Mutating a nanobody against a YqcC-like protein

The target is a YqcC-like domain-containing protein from Gammaproteobacteria: MPADIPGLLTDIEQALKALGWWQDAPPSPEALASTQPFCVDTLSLPQWLQFVLLPRLRALVAAGSPLPTRIAVYPMAVESFRGMKEDTQALAEAIAQLDEALSGQRVVRDA

The starting nanobody, numbered sequentially along its chain: EVQLVESGGGVVQPGGSLRLSCAASGFTVSSYYMYWYRQAAGIERELIASINPRGTTYYVDSVKGRFTISRDNSENTMYLQMNSLRAEDTGLYYCASLQPDSDYPWLWVMYWGQGTLVTVSS

Here is the predicted structure of the unmutated complex.
């Protein structure tokens, strides 16, 4: 069955909103201009998802452009969410499903 | 360009120790998230330990207190010291690193070594 990439991106957006992590205002231009490939020095993972990952993937889908097939956001999500009080399970699951859909590789979930 | 090579696996009795090495090239180990995974026969590859650029470590409960992850920046090498080994620790051990993708540099991808076999048998 073809993967529903736009639906998976919406699942990530909805999970961010359910956690209260969806921001109305973007990070500063300095934070977004980081020379690190994923702004890891200036953005939290929720901010990176909202302001980098989702817009970039949505733009590729809208343009009919090739989508990345090497993707591993789930391991970083596990690292970032470890020990948090919030229940991040729905967000982590949505991220894992996106990784699987784009890469064609099974993502083993942490317990 | 990015390469990870594991070594140090072998056959050891229960209660024994081994030290695994992960020699890295094409990047500096202290600059990226580094991982040890293991894969037992018939089971999916599982994360067992990690170390981040700040030196913060994580271990899954099944290895906590027995395994120690470390790195040596002068040799650009990550290690896994495994003590009090059990039969359940038998498997193929992989090192891995989370890196930017060459075509989509805003995106994280995982690079893997080839694995080193650890057999714990009596």
């Amino acid at each position: 069955m073809p993967a529903d990439i736009p639906g998976l991106l919406t699942d990530i957006e909805q999970a961010l909103k359910a956690l209260g992590w969806w921001q109305d205002a973007p990070p500063s231009p300095e934070a977004l201009a980081s020379t690190q490939p994923f702004c890891v020095d200036t953005l939290s993972l929720p901010q990176w998802l909202q302001f980098v990952l989702l817009p970039r993937l949505r733009a590729l889908v809208a343009a009919g452009s090739p989508l990345p097939t090497r993707i591993a956001v789930y391991p970083m999500a596990v690292e970032s969410f470890r020990g948090m009080k919030e229940d991040t399970q729905a967000l982590a699951e949505a991220i894992a499903q996106l990784d699987e859909a784009l890469s064609g590789q099974r993502v083993v979930r942490d317990a | 360009e990015v390469q990870l090579v594991e070594s140090g696996g072998g056959v050891v009795q229960p209660g024994g120790s081994l030290r695994l090495s992960c020699a890295a090239s094409g990047f500096t180990v202290s600059s990226y998230y580094m991982y040890w995974y293991r894969q037992a026969a018939g089971i999916e590859r599982e994360l067992i330990a990690s170390i981040n650029p700040r030196g913060t470590t994580y271990y899954v409960d099944s290895v906590k207190g027995r395994f120690t992850i470390s790195r040596d920046n002068s040799e650009n090498t990550m290690y896994l010291q495994m003590n009090s080994l059990r039969a359940e620790d038998t498997g193929l051990y992989y090192c891995a690193s989370l890196q930017p993708d060459s075509d989509y540099p805003w995106l994280w991808v995982m690079y893997w070594g080839q694995g080193t076999l650890v057999t714990v048998s009596s």

All structures and binding outcomes here are predicted by computation, not measured.

1. The nanobody mutations Tyr104→Ile and Tyr111→Asp, both in CDR3, reduce predicted binding relative to the starting design, which serves as the template. Tyr104 lies against target Leu60, Leu67 and Pro68 and hydrogen-bonds to the Pro66 backbone, whereas isoleucine reaches only Pro68. Asp111 turns a hydrogen bond with target Arg70 into a salt bridge. The lost tyrosine contacts may outweigh that gain, but the mutations are not tested separately.

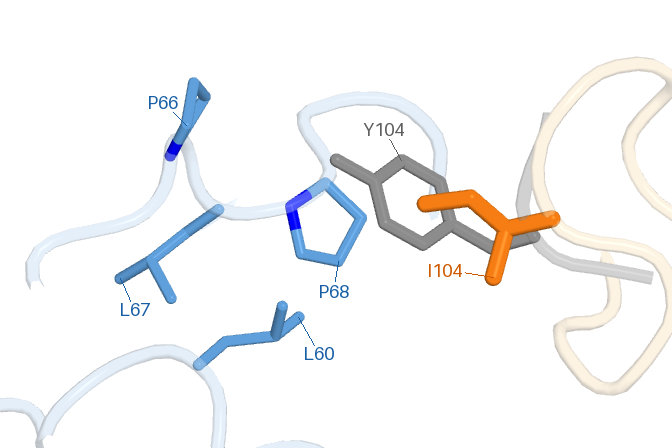
Tyr104→Ile beside target Leu60, Pro66, Leu67 and Pro68, with the old side chain gray, the new one orange and target residues blue. Throughout, dashed lines are the polar contacts of just the one model drawn; the text counts only contacts that most of the models share.

2. With Ser50→Gly in CDR2 and Pro105→Leu in CDR3, the variant scores far below the template. Ser50 hydrogen-bonds to target Glu79, while Pro105 has no consistent partner. The variant cannot be placed reliably on the target. Glycine lacks the bonding hydroxyl, and replacing proline may loosen the loop, so either could be responsible.

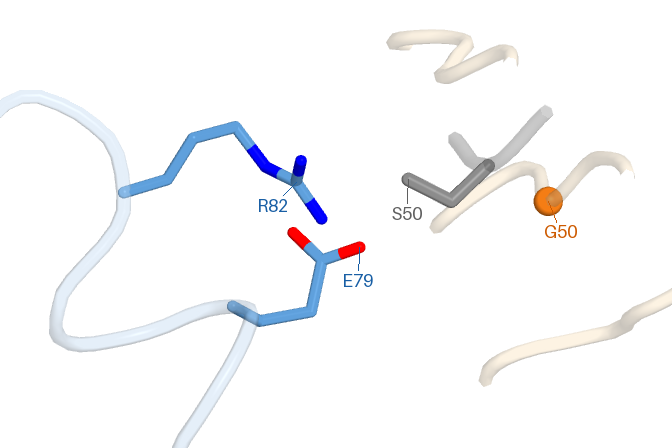
Ser50→Gly near target Glu79 and Arg82.

3. Tyr58→Gln in CDR2 is expected to reduce affinity. Glutamine still rests against target Arg82 and adds a hydrogen bond to it, but binder Tyr33 loses contact with target Glu79. A flat ring may suit the arginine better than a flexible amide does.

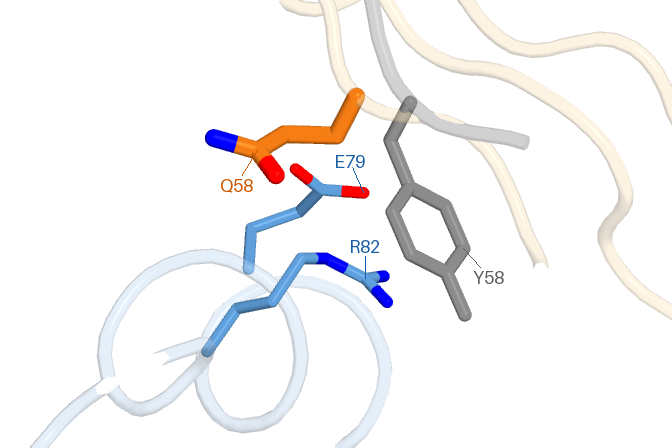
Tyr58→Gln with target Glu79 and Arg82.

4. Ser102→Trp in CDR3 leaves predicted binding essentially unchanged. Neither side chain engages the target consistently, so the added bulk appears to buy nothing. Binder Pro100 loses its contact with target Pro37 at no evident cost, and the template is kept.

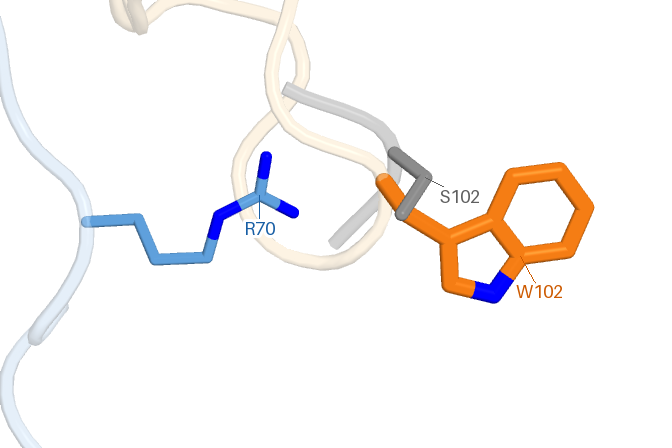
Ser102→Trp and target Arg70.

5. The variant carrying Trp106→Tyr in CDR3 is predicted to bind more weakly. Tryptophan spreads across Arg56, Leu57 and Leu60 on a target helix, while tyrosine touches only Arg56. The larger double ring probably matters because it covers the hydrophobic leucines.

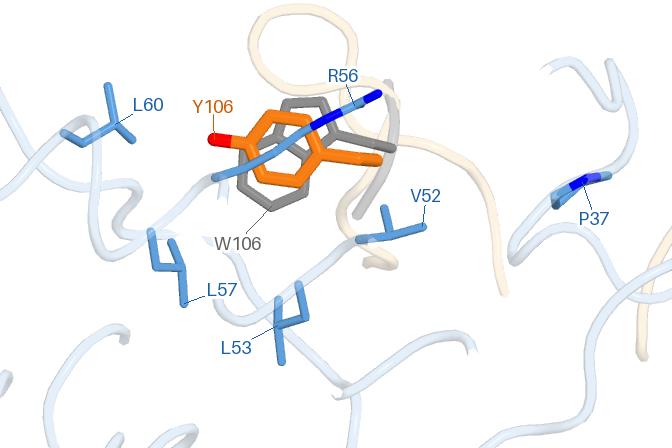
Trp106→Tyr among target residues including Leu53, Arg56, Leu57 and Leu60.

6. After Met110→Val in CDR3, the modelled interface deteriorates sharply. Methionine sits against target Pro75, and the valine variant has no dependable binding arrangement. A short, branched side chain may fail to reach the proline or may strain the neighbouring backbone.

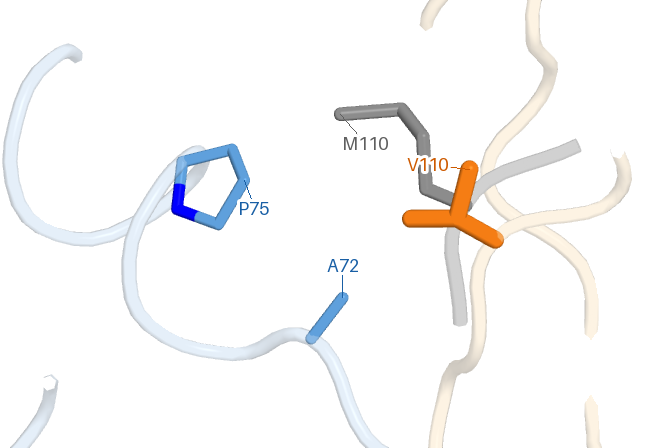
Met110→Val near target Ala72 and Pro75.

7. Tyr104→Asp greatly reduces predicted binding. It removes the ring that covers target Leu60, Leu67 and Pro68, and the nanobody's placement becomes uncertain. This single mutation suggests that the nonpolar patch is a poor home for a small charged group, which is costly to take out of water.

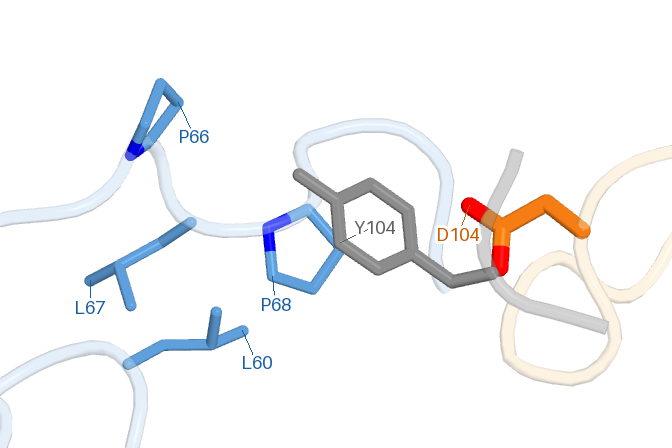
Tyr104→Asp with target Leu60, Pro66, Leu67 and Pro68.

8. Combining Asp101→Thr and Tyr104→Met in CDR3 gives a variant that scores below the template. It gives up both the Asp101 salt bridge to target Arg70 and the aromatic ring at position 104. No trustworthy arrangement emerges to show what the new side chains do, and their effects cannot be separated.

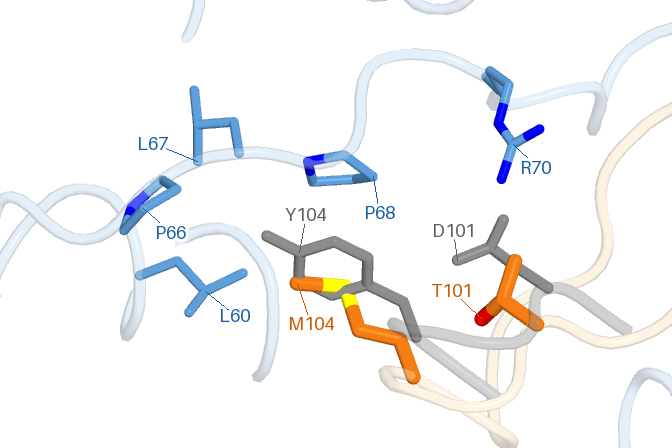
Tyr104→Met and Asp101→Thr with target Leu60, Pro66, Leu67, Pro68 and Arg70.

9. Trp106→Asp is expected to reduce affinity. The variant has no well-defined position on the target, but a short carboxylate seems a poor substitute for a ring covering target Leu57 and Leu60, even with positive Arg56 nearby. Like the tyrosine variant, it points to a need for broad hydrophobic surface.

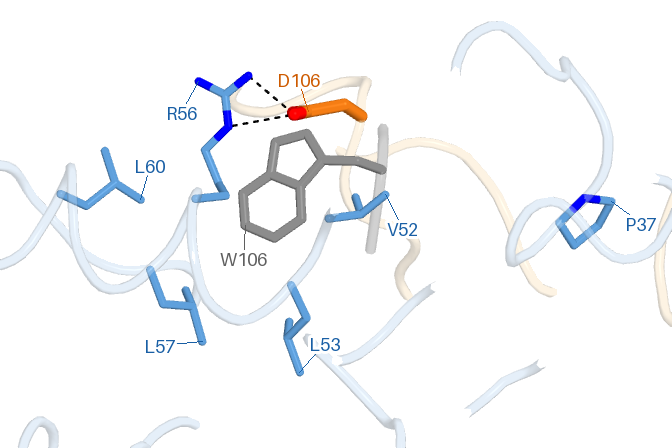
Trp106→Asp among target residues including Leu53, Arg56, Leu57 and Leu60.

10. With Tyr58→Leu and Pro105→Leu, the nanobody is predicted to bind much more weakly. The ring that meets target Arg82 is gone, and the new contacts cannot be assigned with confidence. Both variants containing Leu105 fare very poorly, which casts suspicion on it, although it never appears alone.

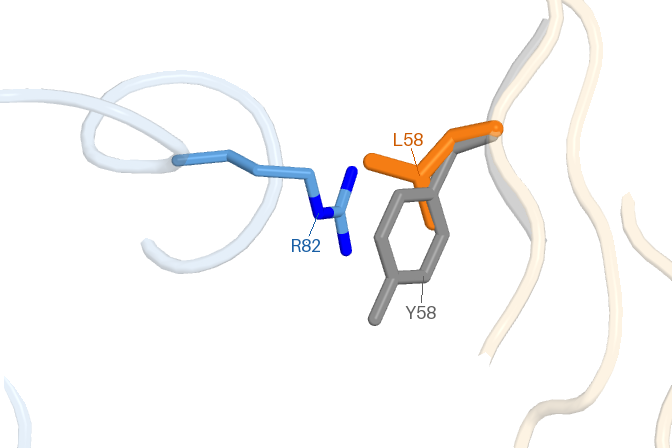
Tyr58→Leu near target Arg82, with the variant superimposed on the template's pose.

11. Tyr32→Trp in CDR1 and Asp103→Glu in CDR3 together improve predicted binding, and this variant becomes the template. Trp32 reaches target Pro37, where tyrosine had no stable contact, and binder Leu98 gains contact with target Pro75. Neither acid at position 103 has a regular partner here. An aromatic ring against proline is a favorable pairing, but the gain cannot be assigned to either mutation.

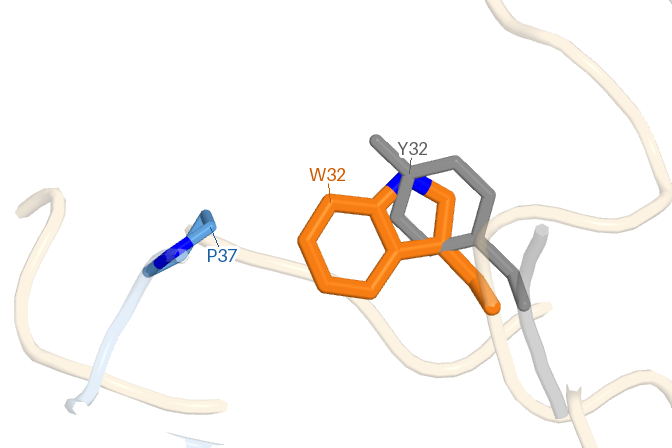
Tyr32→Trp beside target Pro37.

12. Asp101→Ser is expected to enhance affinity and is carried forward. The salt bridge to target Arg70 disappears, and serine makes no lasting contact of its own. However, binder Met110 gains a backbone hydrogen bond to Arg70. The smaller, neutral residue may let the loop settle more favorably, showing that a modelled salt bridge can be dispensable.

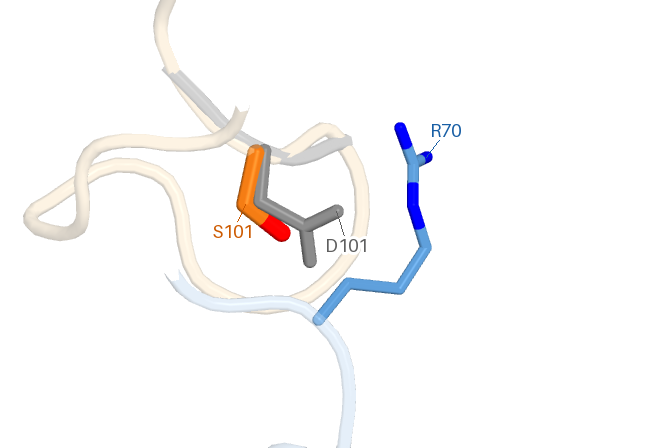
Asp101→Ser and target Arg70.

13. When Ser50→Arg in CDR2 is paired with Gln99→His in CDR3, the modelled interface deteriorates severely. Arg50 forms a salt bridge with target Glu79 but brings its positive charge close to target Arg82. His99 loses a glancing contact with target Phe38. Binder Tyr35 and Trp108 also separate from target Glu79 and Trp48, respectively. Repulsion and crowding are plausible causes, though histidine may contribute.

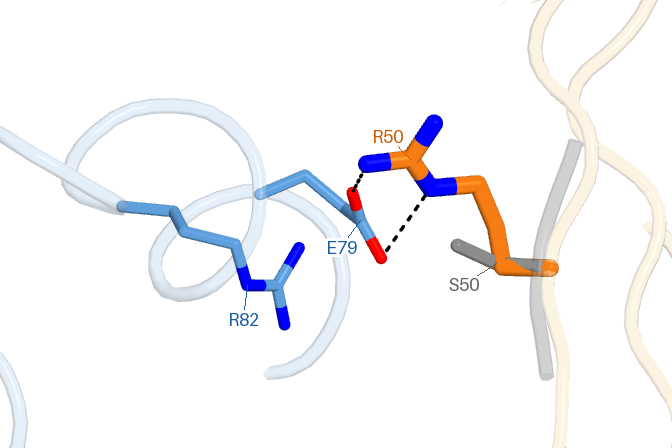
Ser50→Arg with target Glu79 and Arg82.

14. A variant with the reversion Trp32→Tyr and the CDR3 mutation Trp108→Pro scores above the template and replaces it. Tyr32 now keeps the contact with target Pro37. Like tryptophan, Pro108 fits against target Phe38 and Trp48 and preserves a backbone-to-backbone hydrogen bond with Ala72, but it exchanges packing against Met76 for Ala72 and Val73. The hydrogen bond to target Glu79 passes from binder Ser50 to Asn52, and binder Tyr35 shifts from Glu79 to Pro75. Proline may stiffen the loop while fitting this hydrophobic site, although its effect is not isolated.

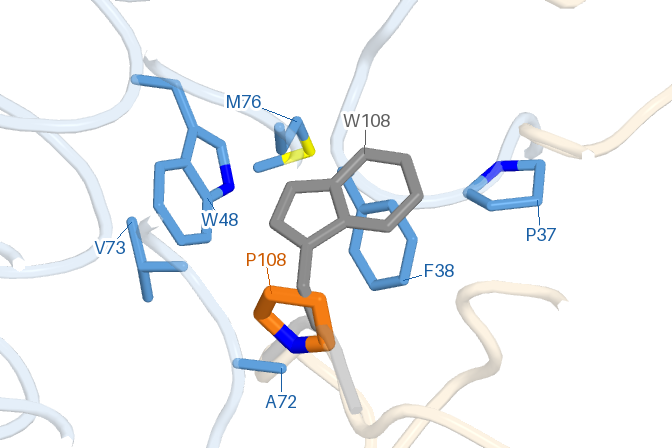
Trp108→Pro among target Pro37, Phe38, Trp48, Ala72, Val73 and Met76.

15. With Tyr58→Arg and Tyr104→Pro, predicted binding is about unchanged, so the template stays. Arg58 keeps contact with target Arg82 and adds a salt bridge to Glu79 and a hydrogen bond to its backbone. Pro104 retains target Pro68 but loses Leu60 and Pro66. Binder Glu103 also loses contacts it has by now formed with target Pro68 and Thr69. Gains at one site may offset losses at the other.

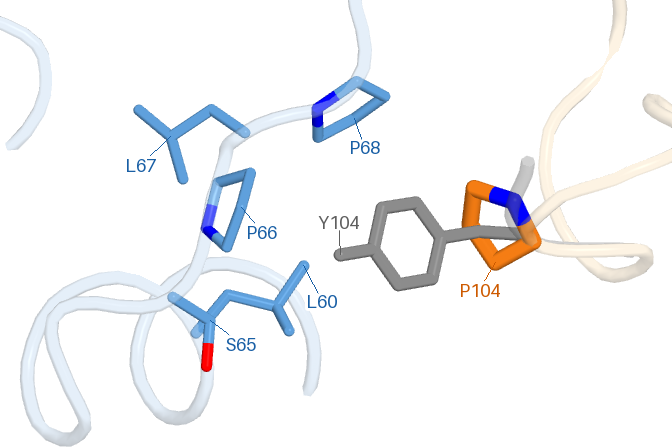
Tyr104→Pro near target Leu60, Ser65, Pro66, Leu67 and Pro68.

16. The CDR2 pair Pro53→Met and Arg54→Thr scores roughly level with the template and is not adopted. Proline only grazes target Val40, whereas methionine lies against both Pro37 and Val40. Threonine drops the arginine's marginal contacts with target Val40 and Asp41, and the bond to target Glu79 returns from binder Asn52 to Ser50. The extra packing brings no clear net benefit.

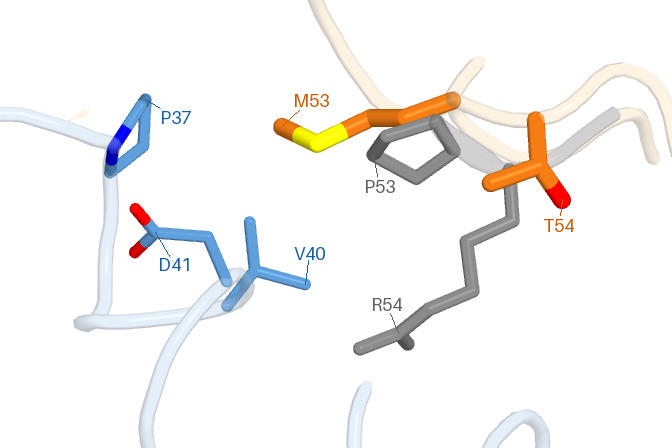
Pro53→Met and Arg54→Thr with target Pro37, Val40 and Asp41.

The best design is variant 14, which carries Asp101→Ser, Asp103→Glu and Trp108→Pro and is predicted to bind much more tightly than the starting nanobody: EVQLVESGGGVVQPGGSLRLSCAASGFTVSSYYMYWYRQAAGIERELIASINPRGTTYYVDSVKGRFTISRDNSENTMYLQMNSLRAEDTGLYYCASLQPSSEYPWLPVMYWGQGTLVTVSS

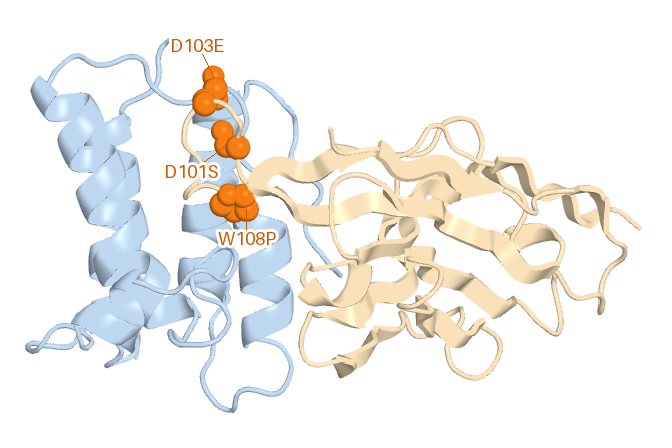
The final complex, with the target pale blue, the nanobody pale orange and side chains that differ from the start as orange spheres.

Against this target, the predictions favor an interface carried by a largely hydrophobic CDR3. Binder Trp106 covers the helix bearing target Leu53, Arg56, Leu57 and Leu60, and Met110 supplies a long, unbranched side chain for target Pro75. Tyr104 suits target Leu60 and Pro68, with proline there breaking even only in a variant that also has Arg58. Binder Leu107 meets target Pro68 and Ile71, while compact Pro108 fits against Phe38 and Trp48.

Around this core, the models prefer serine to aspartate at binder position 101 and accommodate Glu103, which hydrogen-bonds to target Thr69 and Arg70. Target Glu79 and Arg82 are well served by small polar residues at binder positions 50 and 52 and by tyrosine at 58. The predictions argue against aspartate at 104 or 106, a smaller ring at 106, valine at 110 and glutamine at 58. On the less certain evidence of paired mutations, they also discourage leucine at 105 and glycine or arginine at 50.